The target was a KOW domain-containing protein: MPPRCVHPPEFKPGDRVRIAGTGLYGKVGAVGHHRGVSAFVVDLLGPRRGDVHLSLATDLEHLD

The starting binder was a nanobody, numbered sequentially along its chain: DVQLVESGGGLVQAGGSLRLSCAASGFTDTPFESYWGRQAPGKGREWVSGILLIIGFAAYASSVKGRFTISRDNAKNTLYLQMNNLKPEDTALYYCAKRWGDGSGTYNYWGQGTQVTVSS

In silico complex, binder last:
């Protein structure tokens, strides 16, 4: 039986996202979980293609 | 009066190891991320590995995962990059950096870098 307080992640690898307030956008490449908090490795696209940005869920928005 | 100073670079044969250090001084606030980047000749800057400092989450570029390890010593205000099983394509100027903000107002401070050259 799954834990009572399990929350599915808001973002998962492959999701297309923007980083709120920055104009940056990309695709979630990896997801980490530490001390009850999810962190995301975002592979940037567009002008910043090839760069990486580390974010928390509260900084991300779905593009789709 | 703020400063990031990298050290530990050099010439090493493929398969070898190096440990880079980044000593920070003069910073009065905690950045959102501390990270290592690199720039090879004729290429743009590439993020290599970083730590989100509030939660201690570390991540790695796919090209170095399993070979490089980022760590920090808060007492010495120093960030490290242990680089194992080095390859010629790891040749680059390696710099440490600190990033503040993760939205409007994001900015970075960079060190001068330390050269790593991996011979085949």
């Amino acid at each position: 039986m799954p834990p009572r307080c399990v929350h599915p992640p808001e973002f998962k690898p492959g999701d297309r996202v923007r980083i709120a307030g920055t104009g940056l956008y990309g695709k979630v490449g990896a997801v980490g979980h530490h001390r009850g908090v999810s962190a995301f490795v975002v592979d940037l696209l567009g002008p910043r293609r090839g760069d990486v940005h580390l974010s928390l869920a509260t900084d991300l928005e779905h593009l789709d | 009066d703020v400063q990031l100073v990298e050290s530990g670079g050099g010439l090493v044969q493929a398969g070898g190891s190096l440990r880079l250090s980044c000593a920070a001084s003069g910073f009065t606030d905690t950045p959102f991320e501390s990270y290592w980047g690199r720039q090879a000749p004729g290429k743009g800057r590439e993020w290599v590995s970083g730590i989100l400092l509030i939660i201690g989450f570390a991540a790695y570029a796919s090209s170095v995962k399993g070979r490089f390890t980022i760590s920090r010593d808060n007492a010495k205000n120093t960030l490290y990059l242990q680089m194992n099983n080095l390859k010629p394509e790891d040749t680059a100027l390696y710099y440490c950096a600190k990033r503040w903000g993760d939205g409007s107002g994001t900015y970075n401070y960079w060190g001068q870098g330390t050269q790593v050259t991996v011979s085949s």

All structures and binding effects described here were computed, not measured.

The first step was E33R in the binder's CDR1, and predicted binding went down sharply. E33 had rested against target L54, whereas the arginine variant could not be placed on the target with confidence. A longer side chain of opposite charge may have suited this spot poorly, though the old contact alone did not explain so large a loss. The starting design remained the reference, the best design so far and the one on which each new step was built.

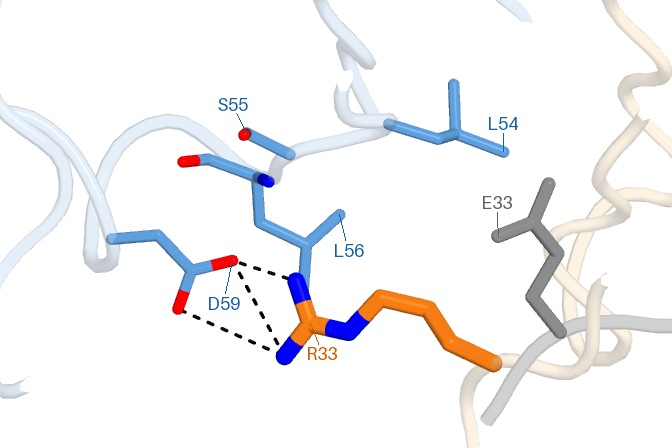
E33R near target L54, S55, L56 and D59, with the old side chain in gray, the new one in orange and target residues in blue. In every panel, a dashed line is a polar contact in that particular model; some don't hold up in repeat predictions, and the text doesn't count them.

Combining F32K, F57R and R99L greatly weakened predicted affinity. In the reference, binder F32 touched target L56, and F57 in CDR2 lay across target G32, A39 and V41. R99 in CDR3 leaned on target H53 and hydrogen-bonded to it and to the backbone of L54. The variant, which had no reliable pose, put charges against nonpolar surfaces and removed a hydrogen-bonding group. Any of these changes could have been responsible, and none was kept.

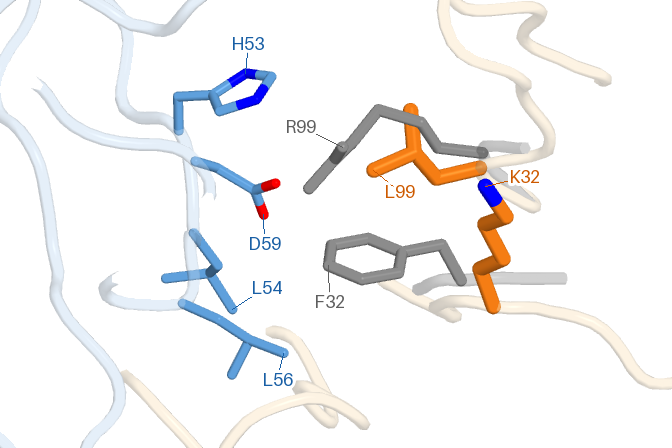
R99L and F32K near target H53, L54, L56 and D59, with the variant laid onto the earlier design's pose.

What R99L alone did to modelled binding was reduce it severely. No convincing complex emerged, and the reference stood. A leucine side chain cannot make arginine's hydrogen bonds to target H53 and the L54 backbone, which suggested that nonpolar contact was not enough at this position.

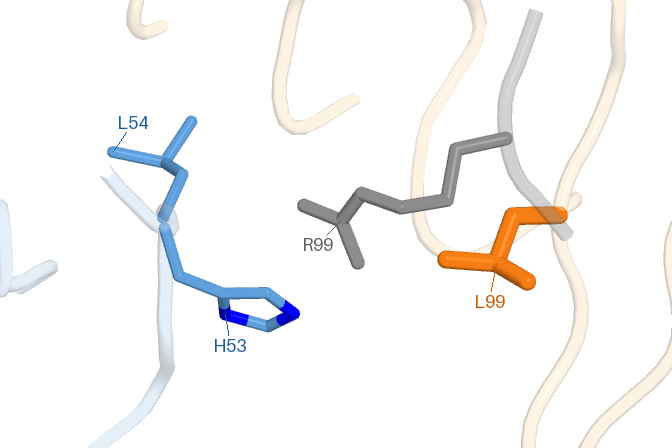
R99L beside target H53 and L54.

With D102S in CDR3, predicted binding went up. Binder D102 had hydrogen-bonded to target H53, but it also pressed against target D59, bringing negative charges together. Serine gave up the bond to H53 and formed one with D59 instead. The gain probably came from turning a repulsive neighbor into a partner, something a small, neutral hydroxyl group does well. This variant became the reference.

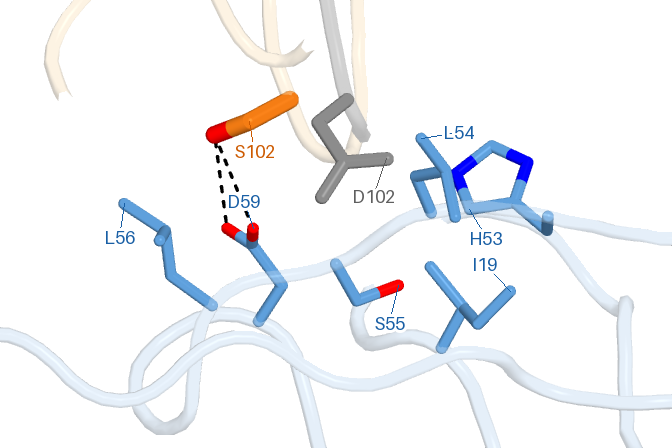
D102S among target I19, H53, L54, S55, L56 and D59.

The next step joined E33L, L52R and F57H, and it weakened expected affinity by a wide margin. Binder E33 and L52 had both contacted target L54, while F57 covered target G32, A39 and V41. Arginine beside a leucine, or a smaller, more polar ring on that patch, could have spoiled the hydrophobic fit. With no trustworthy pose and the substitutions made together, the cause stayed open, and all were dropped.

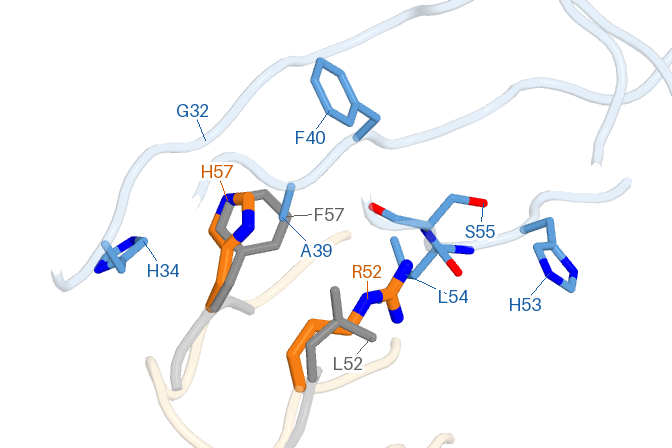
L52R and F57H laid onto the earlier design's pose, near target residues including G32, H34, A39 and L54.

The effect of E33W, G50F and R99V on computed binding was to reduce it drastically. Binder E33 had sat against target L54, which G50 in CDR2 only grazed. Large aromatic rings at both positions may have crowded that leucine, while valine could not replace R99's hydrogen bonds. The variant's placement was too uncertain to check either idea, and the reference was unchanged.

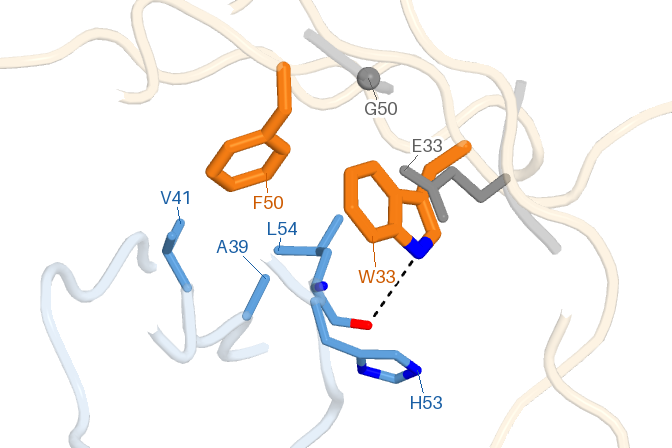
E33W and G50F with target A39, V41, H53 and L54.

When R99F was tried alone, predicted binding fell steeply. An aromatic ring might in principle stack on target H53, but no dependable bound arrangement appeared. Like leucine, phenylalanine lacks side-chain hydrogen-bonding groups, which strengthened the inference that binder position 99 needed polar chemistry. The substitution was discarded.

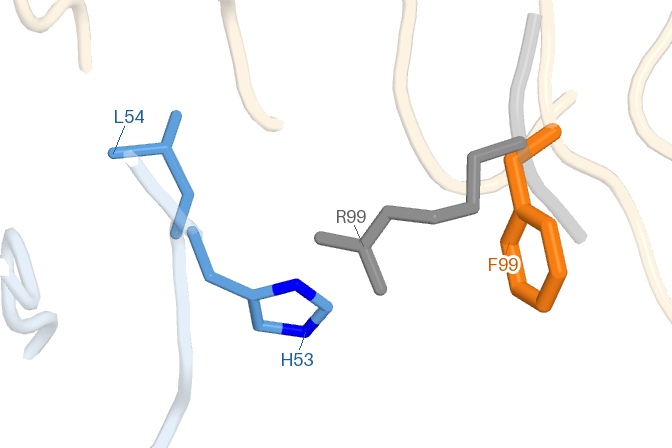
R99F beside target H53 and L54, with the variant laid onto the earlier design's pose.

Together, L52V, I55Y and S102D left modelled affinity far weaker. Valine shortened the binder side chain that met target L54, and tyrosine added bulk where I55 had nestled against target H34 and V37. Aspartate undid the earlier gain by returning a negative charge near target D59. Only that reversal had separate evidence against it, and without a credible pose the other effects could not be judged. None was carried forward.

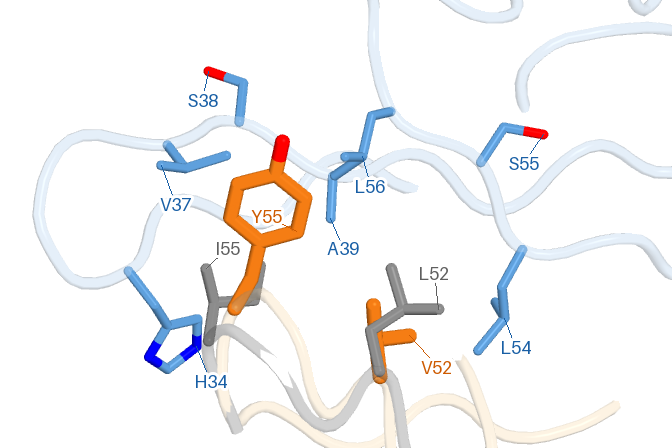
I55Y and L52V laid onto the earlier design's pose, near target residues including H34, V37, L54 and L56.

With F32G, R99E and S104G, predicted binding rose. The binder shifted on the target, and E99 formed a salt bridge with target R48 in place of arginine's contacts with H53 and L54. Binder G104 made a backbone-to-backbone hydrogen bond with target G21, which serine had simply rested against. Glycine at binder position 32 lost the contact with target L56 and found no lasting replacement.

The shift also affected unchanged residues. Binder E33 gained a hydrogen bond to the target L54 backbone, and L52 reached target S55 and L56. Meanwhile, framework W47 parted from target L54, and binder S102 lost its bond to target D59. Position 99 could evidently take either charge, apparently because each found a polar partner. This variant became the reference.

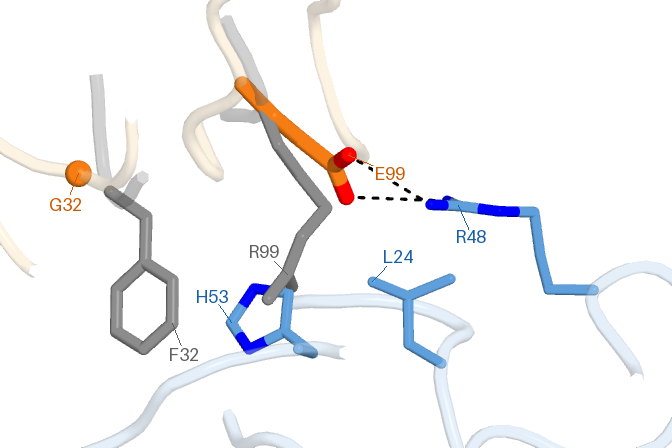
R99E and F32G with target L24, R48 and H53, with the old binder laid onto the new pose.

The reversal G104S left expected affinity about as it was. Serine lost the backbone hydrogen bond and only brushed target G21. That bond therefore seemed to be worth little, and S104G was unlikely to have driven the preceding gain. Undoing one substitution in this way helps separate a useful change from a passenger. The reference kept G104.

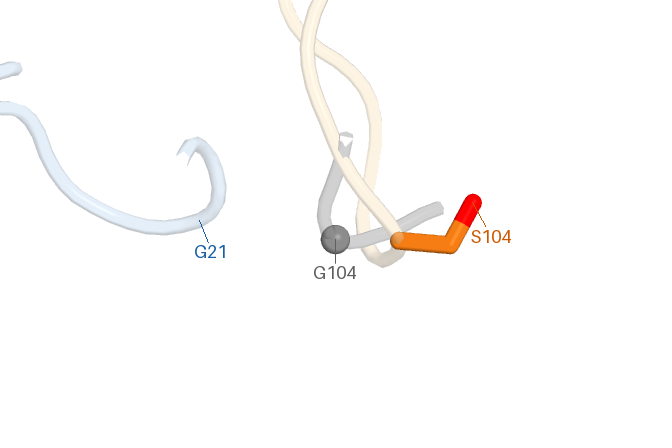
G104S beside target G21.

What the reversal E99R did to predicted binding was reduce it. Arginine made a salt bridge with target D51, hydrogen-bonded to the V52 backbone and lay against H53, while binder W47 regained target L54. However, attraction to target R48 gave way to a close approach of positive charges, and binder G104 lost its bond to target G21. The repulsion plausibly outweighed the added contacts. Glutamate was the better residue in this setting and stayed in the reference.

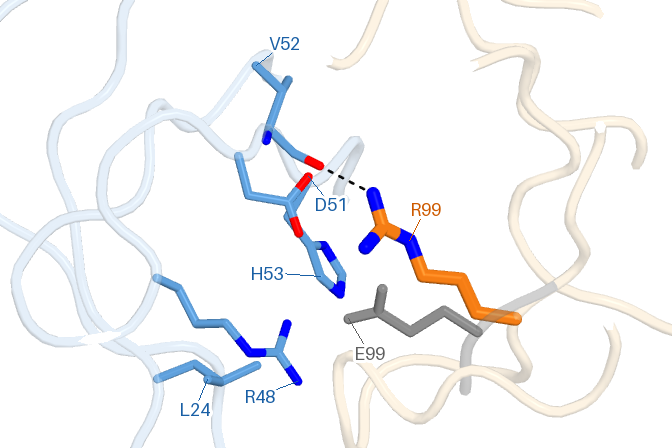
E99R among target L24, R48, D51, V52 and H53.

A step confined to CDR2, with I51V, I55Y and G56A, severely weakened computed affinity. Binder I51 and G56 had made only glancing contact with target L54 and H34, respectively. I55 had touched target V37 and hydrogen-bonded through its own backbone to H34. Both variants carrying I55Y lacked a reliable pose, casting suspicion on the larger ring, but it was never tested alone. Replacing the flexible glycine could also have strained the loop. The set was rejected.

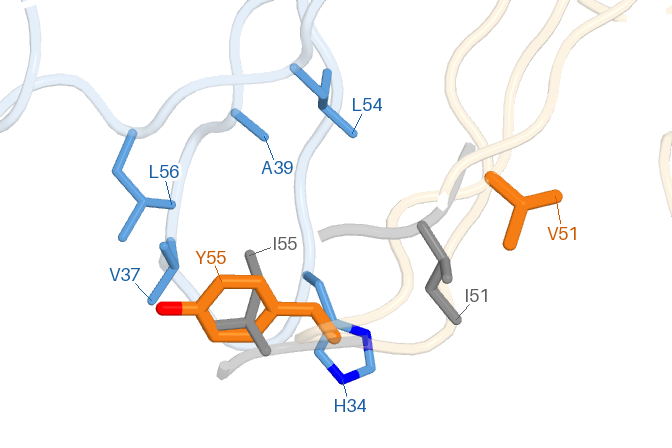
I55Y and I51V with target H34, V37, A39, L54 and L56.

With E33Q, E99R and G101Y, modelled binding went up. Binder Q33 kept glutamate's contacts with target H53 and L54, including the bond to the L54 backbone, and added a hydrogen bond to H53. Where binder G101 had scarcely reached target T22, tyrosine fitted against I19, T22 and H53 and hydrogen-bonded to H53. R99 again engaged target D51, V52 and H53, now with a hydrogen bond to the histidine, though it remained close to R48. Binder A59 lost contact with target L54, and G104 lost its bond to target G21.

Because E99R alone had been unfavorable, the gain probably depended on Q33, Y101 or both, perhaps through enclosing H53 together with the arginine. Histidine suits such partners because it offers both a flat ring and hydrogen-bonding nitrogens. This variant became the reference.

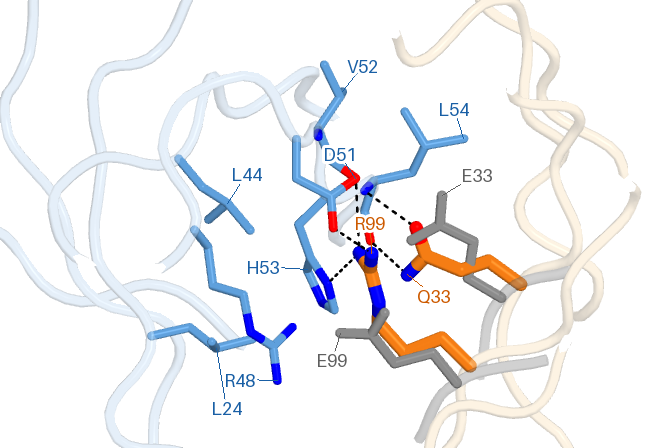
E99R and E33Q among target residues including R48, D51, V52, H53 and L54.

Introducing F57M, R99L and Y101R greatly lowered predicted affinity. Binder F57 had by now spread over target G32, H34, A39, V41 and L54, a surface that flexible methionine might cover less well. Leucine removed the polar group at position 99, and arginine replaced the ring lying against target I19, T22 and H53. No well-defined complex was found to distinguish these explanations, and the reference held.

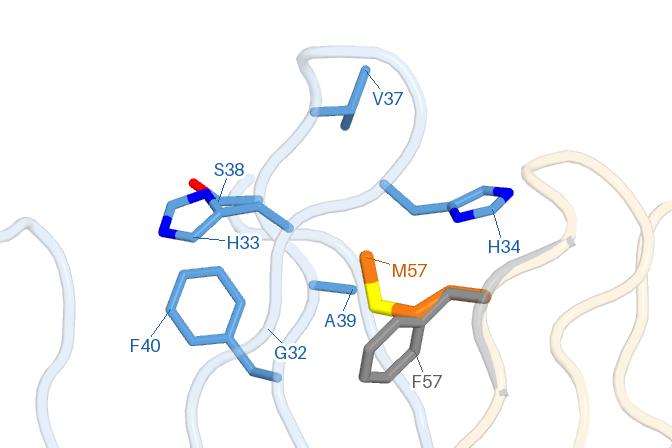
F57M laid onto the earlier design's pose, near target residues including G32, H34, V37 and A39.

The effect of G56N, F57H and R99F on expected binding was to cut it heavily. Binder G56 had only skimmed target H34, but F57 and R99 had been extensively engaged. Phenylalanine could not keep R99's salt bridge to target D51 or its hydrogen bonds, and it had already fared badly alone in an earlier reference. The CDR2 substitutions may have added to the loss, but the pose was unresolved. All were set aside.

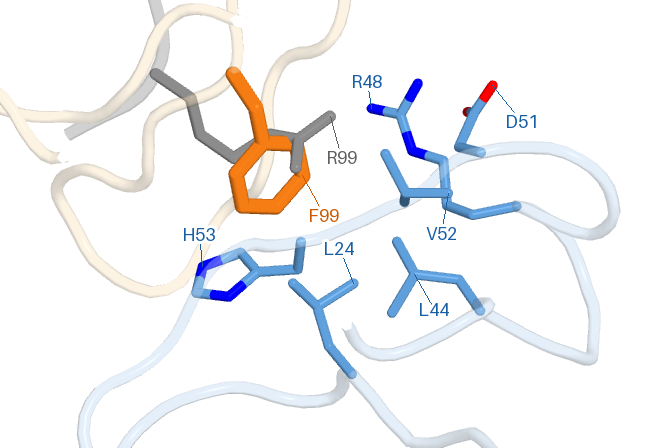
R99F with target L24, L44, R48, D51, V52 and H53.

With Y35A, F57L and T106S, predicted binding dropped far below the reference. Binder Y35 had made slight contact with target D51, as had T106 with target T22 and L24. Losing the broadly engaged F57 ring was the most visible explanation, although removing Y35's bulk could also have disturbed the nanobody's own structure. The variant could not be positioned reliably and was not kept.

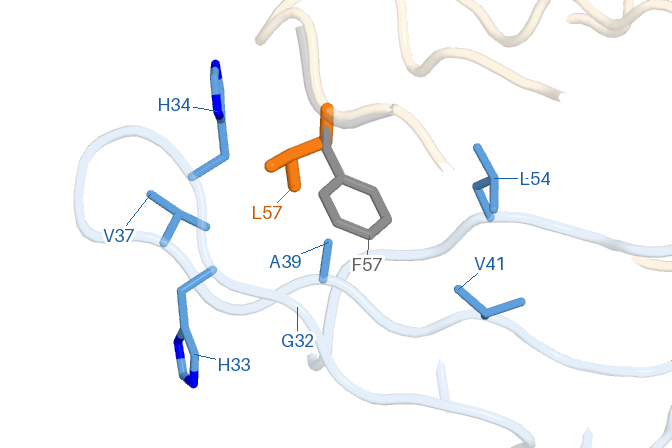
F57L laid onto the earlier design's pose, near target residues including G32, H34, A39, V41 and L54.

The best design overall carried F32G, E33Q, G101Y, D102S and S104G, with position 99 back at its original arginine. It was predicted to bind far better than the start, through a confidently modelled interface.

Its sequence was: DVQLVESGGGLVQAGGSLRLSCAASGFTDTPGQSYWGRQAPGKGREWVSGILLIIGFAAYASSVKGRFTISRDNAKNTLYLQMNNLKPEDTALYYCAKRWYSGGGTYNYWGQGTQVTVSS

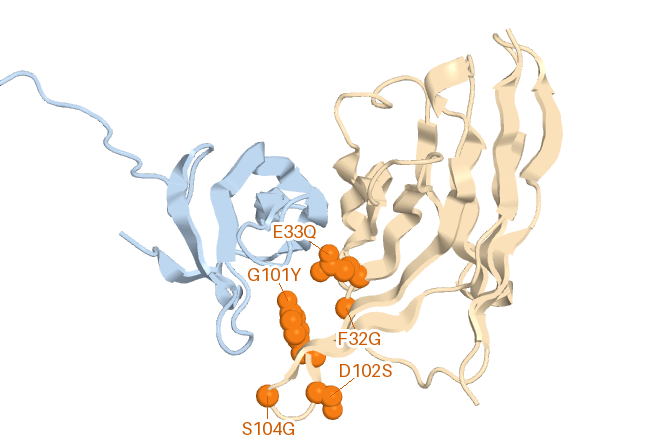
The whole final complex, with the target in pale blue, the binder in pale orange and side chains that differ from the start as orange spheres.

The predictions favored a binder that gripped the target strand from D51 to S55, especially H53 and L54. Binder Q33, R99 and Y101 surrounded H53 with side chains able both to lie against it and to hydrogen-bond, and the tyrosine also covered target I19 and T22. Position 99 did best with a charged residue that had a partner: glutamate facing target R48, or arginine facing target D51 when accompanied by Q33 and Y101. At position 102, neutral serine was preferred to an acid near target D59.

Around this polar center, the predictions favored keeping the binder's hydrophobic side chains: W47 against target V52, L52 along target L54 to L56, I55 against target V37, and aromatic F57 over the patch around target A39 and V41. The binder could do without a ring at position 32, and position 104 accepted glycine or serine. The clearest things to avoid were a nonpolar residue at 99, arginine at 33 and aspartate at 102. Every variant that replaced L52, I55 or F57 was also predicted to bind far worse, although those substitutions always came with others, so the case for preserving each was less direct.